Antibody mutations at the N-terminal surface of a carboxymuconolactone decarboxylase family protein

The surface covered by the binder lay near the N-terminus of the target, a carboxymuconolactone decarboxylase family protein from Solirubrobacter. It consisted of helices and loops bearing many acidic side chains, mixed with arginines and nonpolar patches. The binder was an antibody Fv.

Target sequence: MNEQLFERGIEIREKMWGPAGARDKVEAATPFSRPLEDLVTVYCFGETWGREQELSHDIRSMLTIGMLIALGRSHEIRVHVQGALANGVTIEQIREVLLHSAIYCGIPAAVDAFRNAEAVLTELGEL

Starting design: VH: EVQLQQSGTVLARPGTSVKMSCKASGYTFTDYFMHWVKQRPGQGLEWIGSIFPANGQTNYKQKFKGKAKLTAVTSASTAYMEVNSLTNEDSAVYYCTRESSSLKKSYWGQGTLVTVSA VL: DIQMTQTTSSLSASLGDRVTIGCRASQDVSFILNWYQQKPDGAVRLLIYYASKLASGVPSRFSGSGSGTHFSLTISNLEQEDIGTYFCHQRYTLPFTFGSGTKLEIK

Co-folded model of the target and the binder:
């Protein structure tokens, strides 16, 4: 496992979700799930999200939300709406991503996305 | 400065329980796992478990599940460990510890000596 | 559980010596291996994290190496204050585990 990419991934996760969604979460992984946490930390965040010079984190967050809506990943939509706020995405921009998804992902996917986004934004005290 | 202040020496009888404390200061108590470590006289360090104070999440080494109970009171910045059904094998020094966010430091309490005697 | 083995339980050396303490993991722990020193009074401090990185305030005569399953701690130019017991500790996966310790004594 690449140490520099691992630490970069932890840094990015901590920015988006705090310590509880970063190093603490990785350390709490079971022996069964630890290899997945390593893959997510190193490859997803360290390598891919670490390319912010090429595409900034706010744009990556909006792109990620759009893809998760298309895939119907309700839990991950909630996770990444929170992460998007930490990356400087505005509530207005989040709403525009969700509205856009109604055209390209269909109305039922967009309804689910609005429900999940509104729930997490309300929980965070942003609505 | 980060400090972990543990409760004092305990003399206990077999079959009873002991609850020891670890009061934290100098950092945001709810942001980090607190770990507990056992050391029997003349022996090595043994990890017992950990607690995340913000939500009460715990992890235990299997042999300590049901034997040790980790709790935290966030308003008092204090972690607790209760060890039940005490036997002579529970006679040890118990440490609380946490790592710094950078991993470059570890913080250890002074230890709580528990002596179980008939 | 991952067993951490320190085959040397005690080590006797002279001031100025170079000593090496070994540690083996029963499973791959990557680079996520710490070394701790326990002084005779019971105080514990971190020496090395991530197998080879020096903790804050630790003299540069301490160094660590290894990855996967084989690790070592080296103390160069041994000093009187280095008396104590040295433990390796893996934090790669739960439950976290310590080696049995290596007690260092000065002749």
């Amino acid at each position: 496992m690449n140490e520099q990419l691992f630490e970069r991934g932890i840094e990015i996760r901590e920015k988006m979700w705090g310590p509880a969604g970063a190093r603490d979460k990785v350390e709490a992984a079971t022996p069964f799930s630890r290899p997945l946490e390593d893959l997510v930390t190193v490859y997803c965040f360290g390598e891919t999200w670490g390319r912010e010079q090429e595409l900034s984190h706010d744009i990556r967050s909006m792109l990620t939300i759009g893809m998760l809506i298309a895939l119907g990943r309700s839990h991950e939509i909630r996770v990444h709406v929170q992460g998007a706020l930490a990356n400087g995405v505005t509530i207005e921009q989040i709403r525009e991503v969700l509205l856009h998804s109604a055209i390209y992902c269909g109305i039922p996917a967009a309804v689910d996305a609005f429900r999940n986004a509104e729930a997490v934004l309300t929980e965070l005290g942003e609505l | 400065e980060v400090q972990l202040q543990q409760s004092g020496t305990v003399l206990a009888r077999p079959g009873t329980s002991v609850k020891m404390s670890c009061k934290a200061s100098g950092y945001t108590f709810t942001d980090y796992f607190m770990h507990w470590v056992k050391q029997r006289p003349g022996q090595g360090l043994e990890w017992i478990g950990s607690i995340f104070p913000a939500n009460g999440q715990t992890n235990y080494k299997q042999k300590f599940k049901g034997k040790a109970k980790l709790t935290a009171v966030t308003s008092a910045s204090t972690a607790y460990m209760e060890v039940n059904s005490l036997t002579n094998e529970d006679s040890a020094v118990y440490y609380c510890t946490r790592e710094s966010s950078s991993l470059k430091k570890s913080y250890w309490g002074q230890g709580t000596l528990v002596t179980v005697s008939a | 559980d991952i067993q951490m083995t320190q085959t040397t339980s005690s080590l006797s050396a002279s001031l100025g010596d170079r000593v090496t303490i070994g540690c083996r993991a029963s499973q791959d722990v990557s680079f996520i291996l710490n070394w701790y020193q326990q002084k005779p009074d019971g105080a514990v401090r971190l020496l090395i994290y991530y197998a080879s990185k020096l903790a804050s305030g630790v003299p540069s005569r301490f160094s660590g190496s290894g990855s996967g399953t084989h690790f070592s701690l080296t103390i160069s130019n041994l000093e009187q204050e280095d008396i104590g017991t040295y433990f390796c500790h893996q934090r790669y996966t739960l439950p976290f585990t310590f080696g049995s310790g290596t007690k260092l004594e000065i002749k």

Nothing was measured in the lab: all structures were predicted, and each effect was judged from the modelled interface. Binder residues carry H: for the heavy chain or L: for the light chain, and target residues have no prefix. Numbering is sequential along each chain and follows no antibody scheme. Each variant was built on the running best and compared with it.

1. The first variant combined H:Q57V, L:F31H and L:Y50H, and computed binding went down sharply. H:Gln57 had only grazed Ala28, but L:Phe31 in CDR-L1 had lain against Met1, Glu3 and Phe6, and L:Tyr50 in CDR-L2 had hydrogen-bonded to Glu7 and Arg23. The variant could not be placed reliably, so its contacts were unknown and no single mutation could be blamed. The starting design remained the running best.

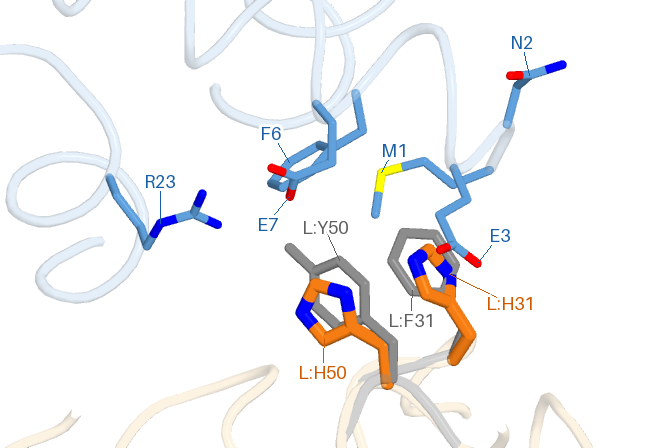
L:Y50H and L:F31H laid onto the earlier pose near Met1, Glu3, Phe6, Glu7 and Arg23, with old side chains gray, new ones orange and target residues blue. The close-ups each come from a single predicted structure, whose polar contacts are dashed; a bond that most other predictions lack is treated as absent in the text.

2. With L:Y50I and L:F96H, the modelled interface improved. L:Ile50 gave up the tyrosine's hydrogen bonds but still rested against Glu3 and Glu7. In CDR-L3, L:His96 kept the phenylalanine's contact with Glu27 and added a hydrogen bond to its backbone, which a phenyl ring cannot make. Elsewhere, H:Ser101 gained hydrogen bonds to Glu14 and Arg23, and H:Phe33 gained one to Asp24. Both mutations were carried forward, their separate contributions unknown.

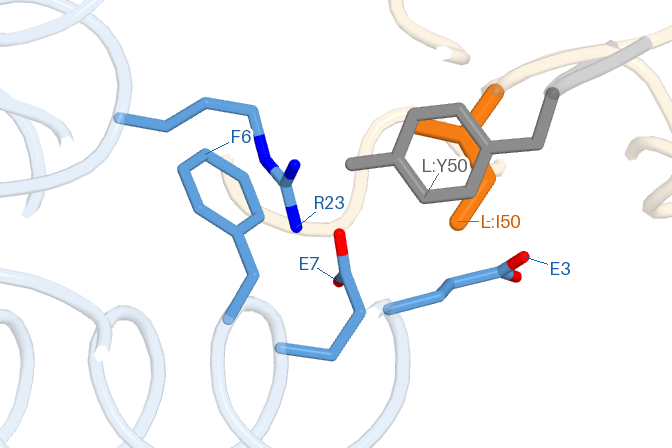
L:Y50I beside Glu3, Phe6, Glu7 and Arg23.

3. H:S102D, in CDR-H3, was expected to hurt. The serine had brushed Arg23, whereas the aspartate found no lasting partner, despite the possibility of pairing with that arginine. These faint contacts did little to explain the loss, and the variant was dropped.

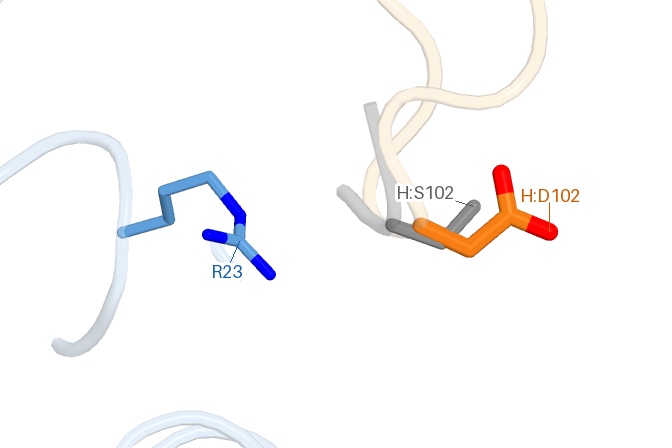
H:S102D near Arg23.

4. When H:S102D was joined by H:L103A and L:T93V, computed binding went up. H:Asp102 only skimmed Arg23, and H:Ala103 touched it as the leucine had. L:Val93 met the same Thr30, Pro31 and Arg34 as the threonine, with a methyl replacing the hydroxyl. A salt bridge appeared between H:Glu99 and Arg23, perhaps because the smaller alanine left room. Since H:S102D alone had been unfavorable, the gain depended on one or both of its companions. All three entered the running best.

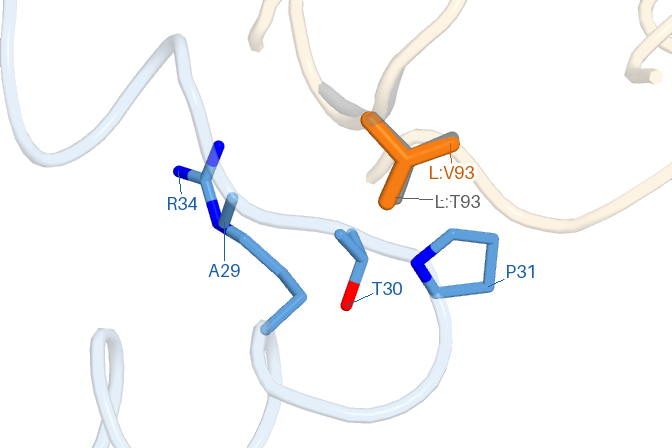
L:T93V beside Ala29, Thr30, Pro31 and Arg34.

5. L:H96S made the modelled interface deteriorate badly. Serine kept neither the histidine's contact with Glu27 nor its hydrogen bond to that residue's backbone, and the bridge from H:Glu99 to Arg23 also vanished. Polarity alone was apparently insufficient, as the side chain also had to reach the target. Histidine stayed.

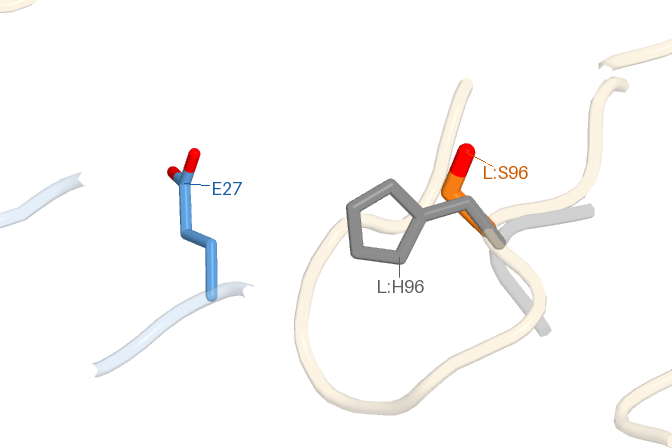
L:H96S near Glu27.

6. Next came L:F31Q, which was expected to hurt greatly. The phenylalanine had covered Met1, Glu3 and Phe6, while the glutamine variant yielded no trustworthy binding geometry. A flexible amide was probably a poor substitute for a ring beside methionine and phenylalanine, which may also have mattered in variant 1. L:Phe31 was kept.

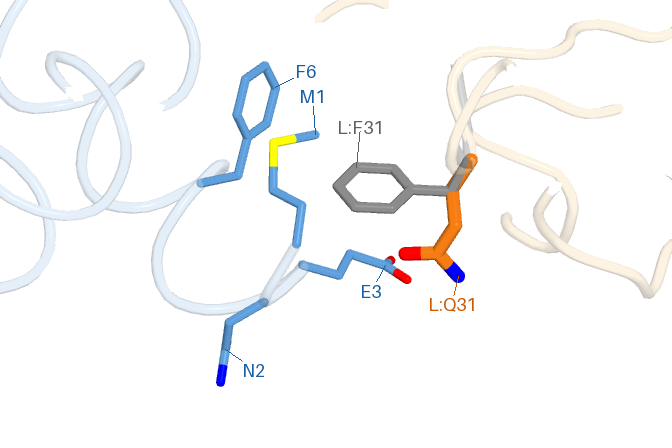
L:F31Q laid onto the earlier pose near Met1, Asn2, Glu3 and Phe6.

7. For H:D31F, L:S30I and L:V93K together, computed binding fell steeply. H:Phe31 touched Pro19 but lacked the aspartate's main-chain hydrogen bond with Ala20, and L:Ile30 met Met1 more fully than serine had. L:Lys93 left Thr30 and scarcely reached Pro31 and Arg34, while neighboring L:Leu94 lost its backbone bond with Ala29. A positive charge beside Arg34 was a plausible problem, though it was not tested alone. None was retained.

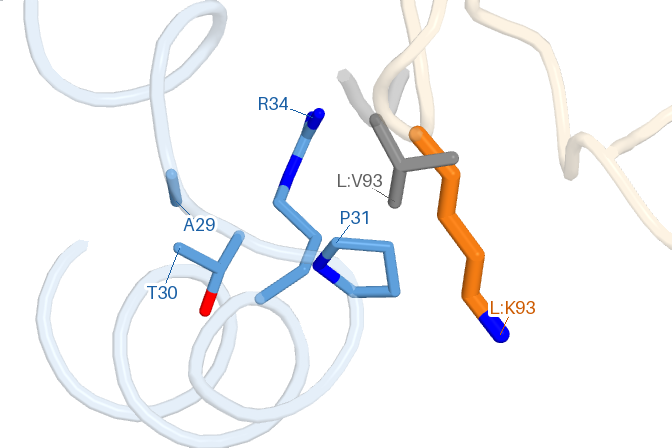
L:V93K near Ala29, Thr30, Pro31 and Arg34.

8. After L:Y92V, in CDR-L3, the modelled interface deteriorated markedly. Valine preserved the contact with Arg34, including the backbone hydrogen bond, but lost the tyrosine's hydrogen bond to Asp38. This pointed to the value of a long aromatic side chain with a hydroxyl at its tip. The tyrosine stayed.

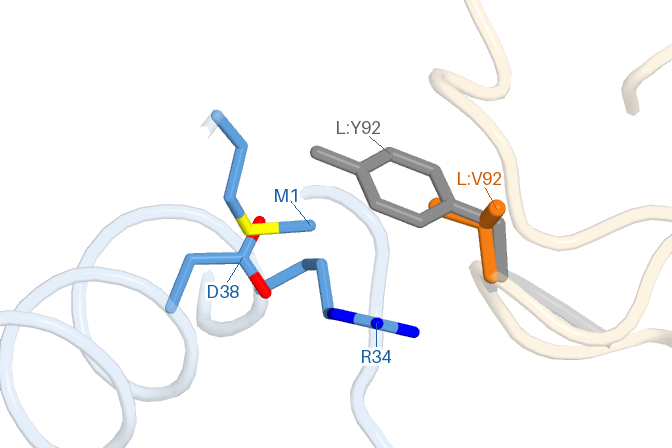
L:Y92V near Met1, Arg34 and Asp38.

9. H:D102S and L:V93T restored two starting residues, and computed binding went down. H:Ser102 lightly touched Glu14 as well as Arg23, and L:Thr93 had the same neighbors as valine, but H:Glu99 lost its salt bridge with Arg23. Because H:Ala103 was still present, it evidently could not secure that bridge or the full gain of variant 4 by itself. The running best was unchanged.

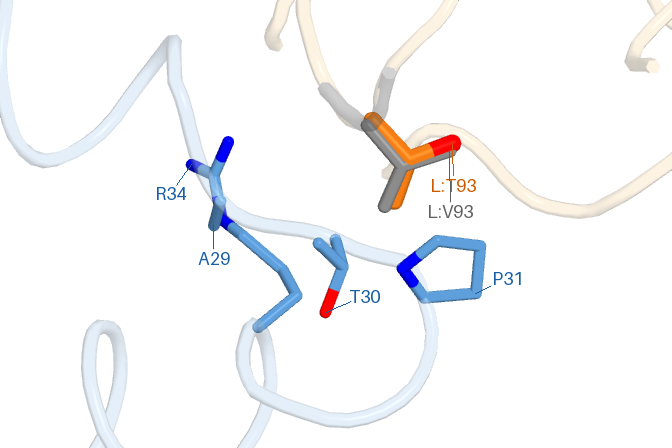
L:V93T beside Ala29, Thr30, Pro31 and Arg34.

10. The pair H:Y32N and L:S30E was expected to hurt severely. H:Tyr32 in CDR-H1 had leaned on Pro19, and L:Ser30 had been at the fringe of Met1. No dependable complex emerged for the variant. Removing a ring from the proline or adding negative charge near an acidic surface could each have been responsible, and both mutations were discarded.

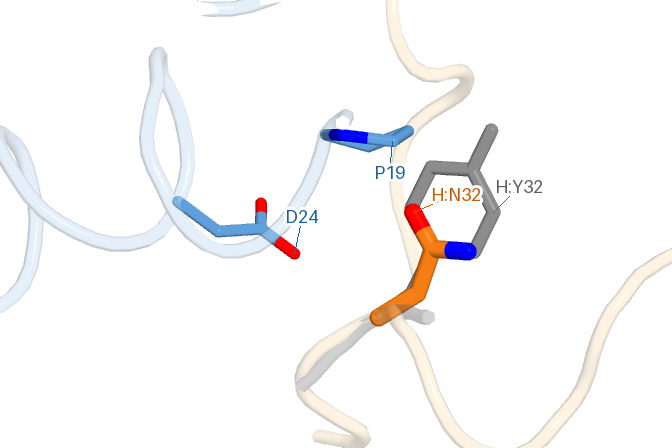
H:Y32N laid onto the earlier pose near Pro19 and Asp24.

11. H:F52I, in CDR-H2, made the modelled interface improve. The phenylalanine had touched Ala20, whereas the isoleucine had no persistent target contact. Instead, H:Phe33 settled against Ala20, suggesting that the smaller side chain let its neighbor fit more closely. The gain came even though H:Glu99 now sat near the like-charged Asp24. This variant became the running best.

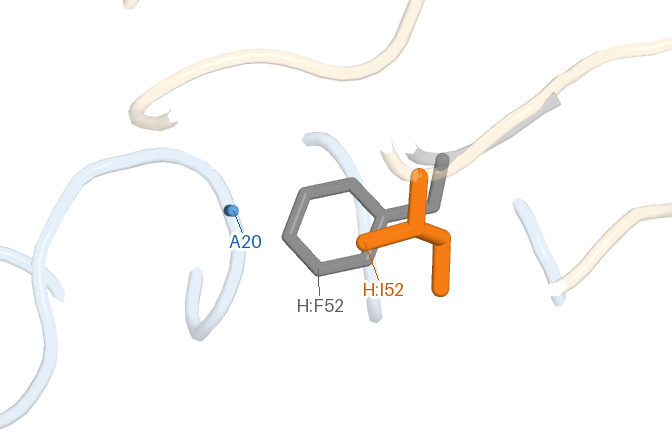
H:F52I near Ala20.

12. With L:V93I, computed binding was essentially unchanged. Isoleucine lay against Thr30, Pro31 and Arg34 just as valine had. The site seemed to accept either branched nonpolar side chain without rewarding the extra carbon, so valine was retained.

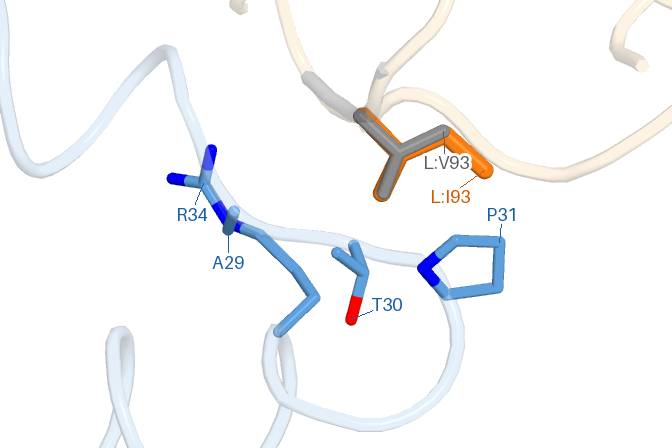
L:V93I beside Ala29, Thr30, Pro31 and Arg34.

13. Combining H:S101D with L:I32F made the modelled interface deteriorate greatly. H:Ser101 had hydrogen-bonded to Glu14 and, through a backbone bond, to Arg23. The aspartate lost both bonds and placed its negative charge beside Glu14. L:Phe32 added Met1 and Arg34 to the isoleucine's contact with Phe6, but these extra contacts did not rescue the variant. Repulsion was a likely contributor, though crowding by the new ring could not be excluded. Neither mutation was kept.

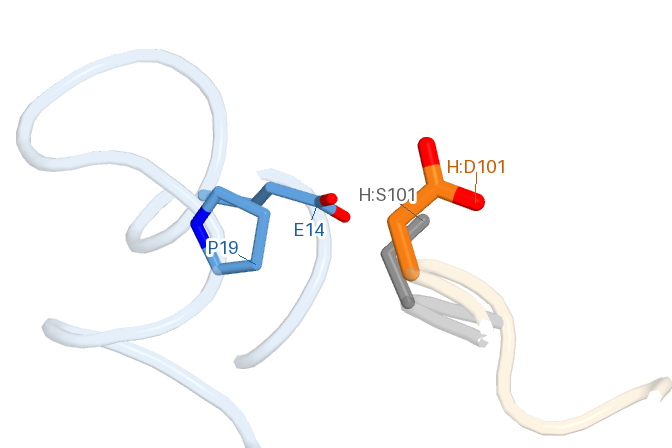
L:I32F's partner mutation, H:S101D, beside Glu14 and Pro19.

14. Under H:S100Y and L:F31V, computed binding dropped a long way. H:Tyr100 made fuller contact with Arg23 than serine had, but L:Val31 reached only Glu3, abandoning Met1, Asn2 and Phe6. The salt bridge from L:Lys53 to Glu3 and the bond from H:Ser101 to Arg23 also disappeared. Read alongside variant 6, this suggested that L:Phe31 mattered for its size as well as its nonpolar character, although H:S100Y may have shared the blame. The variant was set aside.

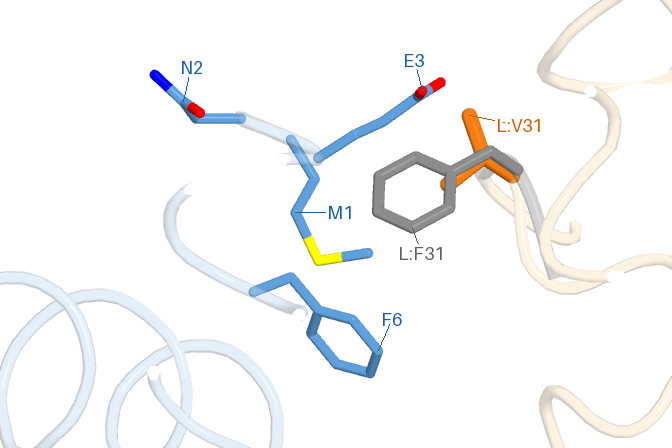
L:F31V near Met1, Asn2, Glu3 and Phe6.

15. H:D102G, H:A103Y and L:Y92W together were expected to hurt. H:Gly102 stayed at the margin of the interface, H:Tyr103 lost the alanine's contact with Arg23, and H:Ser101 let go of Pro19 and its bond to Arg23. L:Trp92 held on to Arg34 and touched Asp38 without hydrogen-bonding to it. Either the disturbed CDR-H3 or that missing bond could have explained the decline. The running best stood.

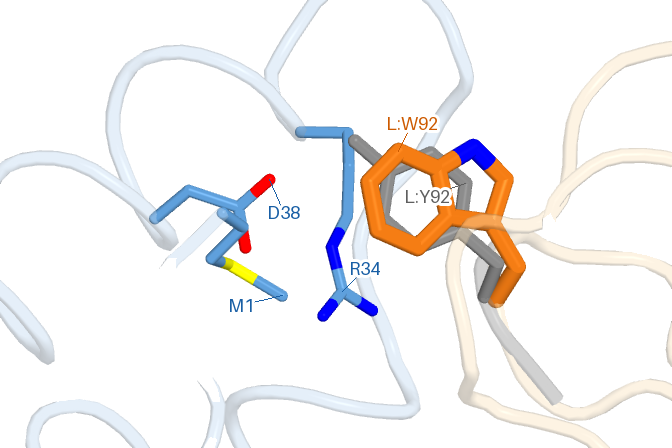
L:Y92W near Met1, Arg34 and Asp38.

16. With H:Y32W and H:S101K, the modelled interface deteriorated. H:Trp32 rested on Pro19 as the tyrosine had. H:Lys101 touched Glu14 but formed no salt bridge, and it lost the serine's hydrogen bonds and contact with Pro19. As in variant 13, a charged residue seemed a poor replacement for this small hydroxyl side chain, although neither test isolated it. Both mutations were dropped.

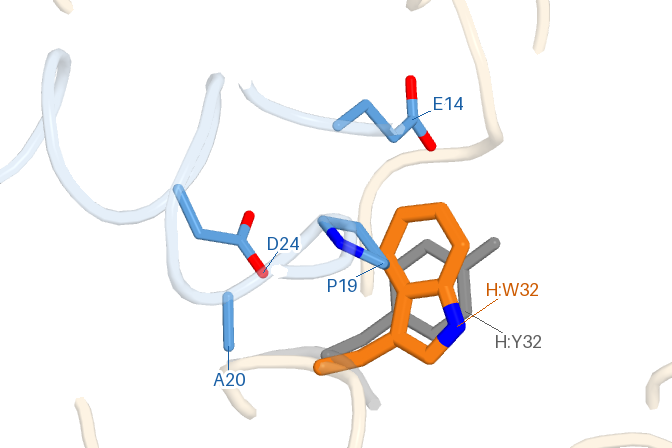
H:Y32W near Glu14, Pro19, Ala20 and Asp24.

The best design overall was variant 11, which carried H:F52I, H:S102D, H:L103A, L:Y50I, L:T93V and L:F96H. Its computed binding was far above that of the starting design, and its interface was predicted with confidence.

Final design: VH: EVQLQQSGTVLARPGTSVKMSCKASGYTFTDYFMHWVKQRPGQGLEWIGSIIPANGQTNYKQKFKGKAKLTAVTSASTAYMEVNSLTNEDSAVYYCTRESSDAKKSYWGQGTLVTVSA VL: DIQMTQTTSSLSASLGDRVTIGCRASQDVSFILNWYQQKPDGAVRLLIYIASKLASGVPSRFSGSGSGTHFSLTISNLEQEDIGTYFCHQRYVLPHTFGSGTKLEIK

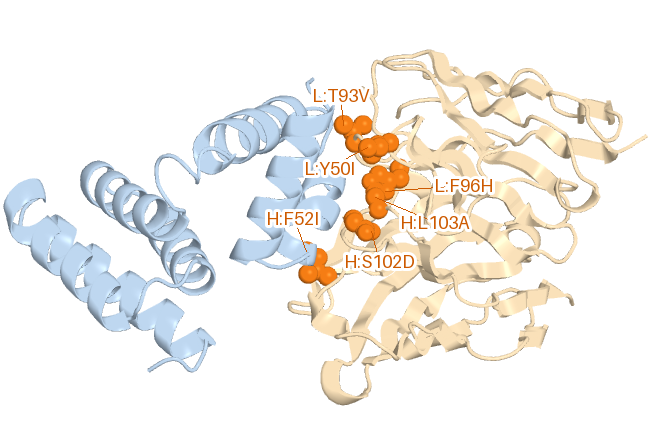
The whole final complex, with the target pale blue, the binder pale orange and side chains that differ from the start shown as orange spheres.

For this target, the predictions favored three light-chain anchors, each supported by a single mutation: L:Phe31 as a large nonpolar ring over Met1 and Phe6, L:Tyr92 lying along Arg34 and hydrogen-bonding to Asp38, and L:His96 reaching the backbone of Glu27. Valine or isoleucine suited position L:93 beside Pro31. L:Lys53 and L:Arg91 supplied positive partners for Glu3 and Glu27, though neither was varied, and L:Ile50 served without the original tyrosine's hydrogen bonds.

On the heavy chain, the predictions favored isoleucine over phenylalanine at H:52, with H:Phe33 covering Ala20. Evidence from combined mutations also supported an aromatic ring at H:32 against Pro19, serine at H:101 bonding to Glu14, and a small residue at H:103 beside the salt bridge from H:Glu99 to Arg23. H:Asp102 was favored only in combination. The changes to avoid were shrinking the light-chain anchors and, less certainly, putting charge at H:101 or lysine at L:93, or adding bulk to CDR-H3 around Arg23.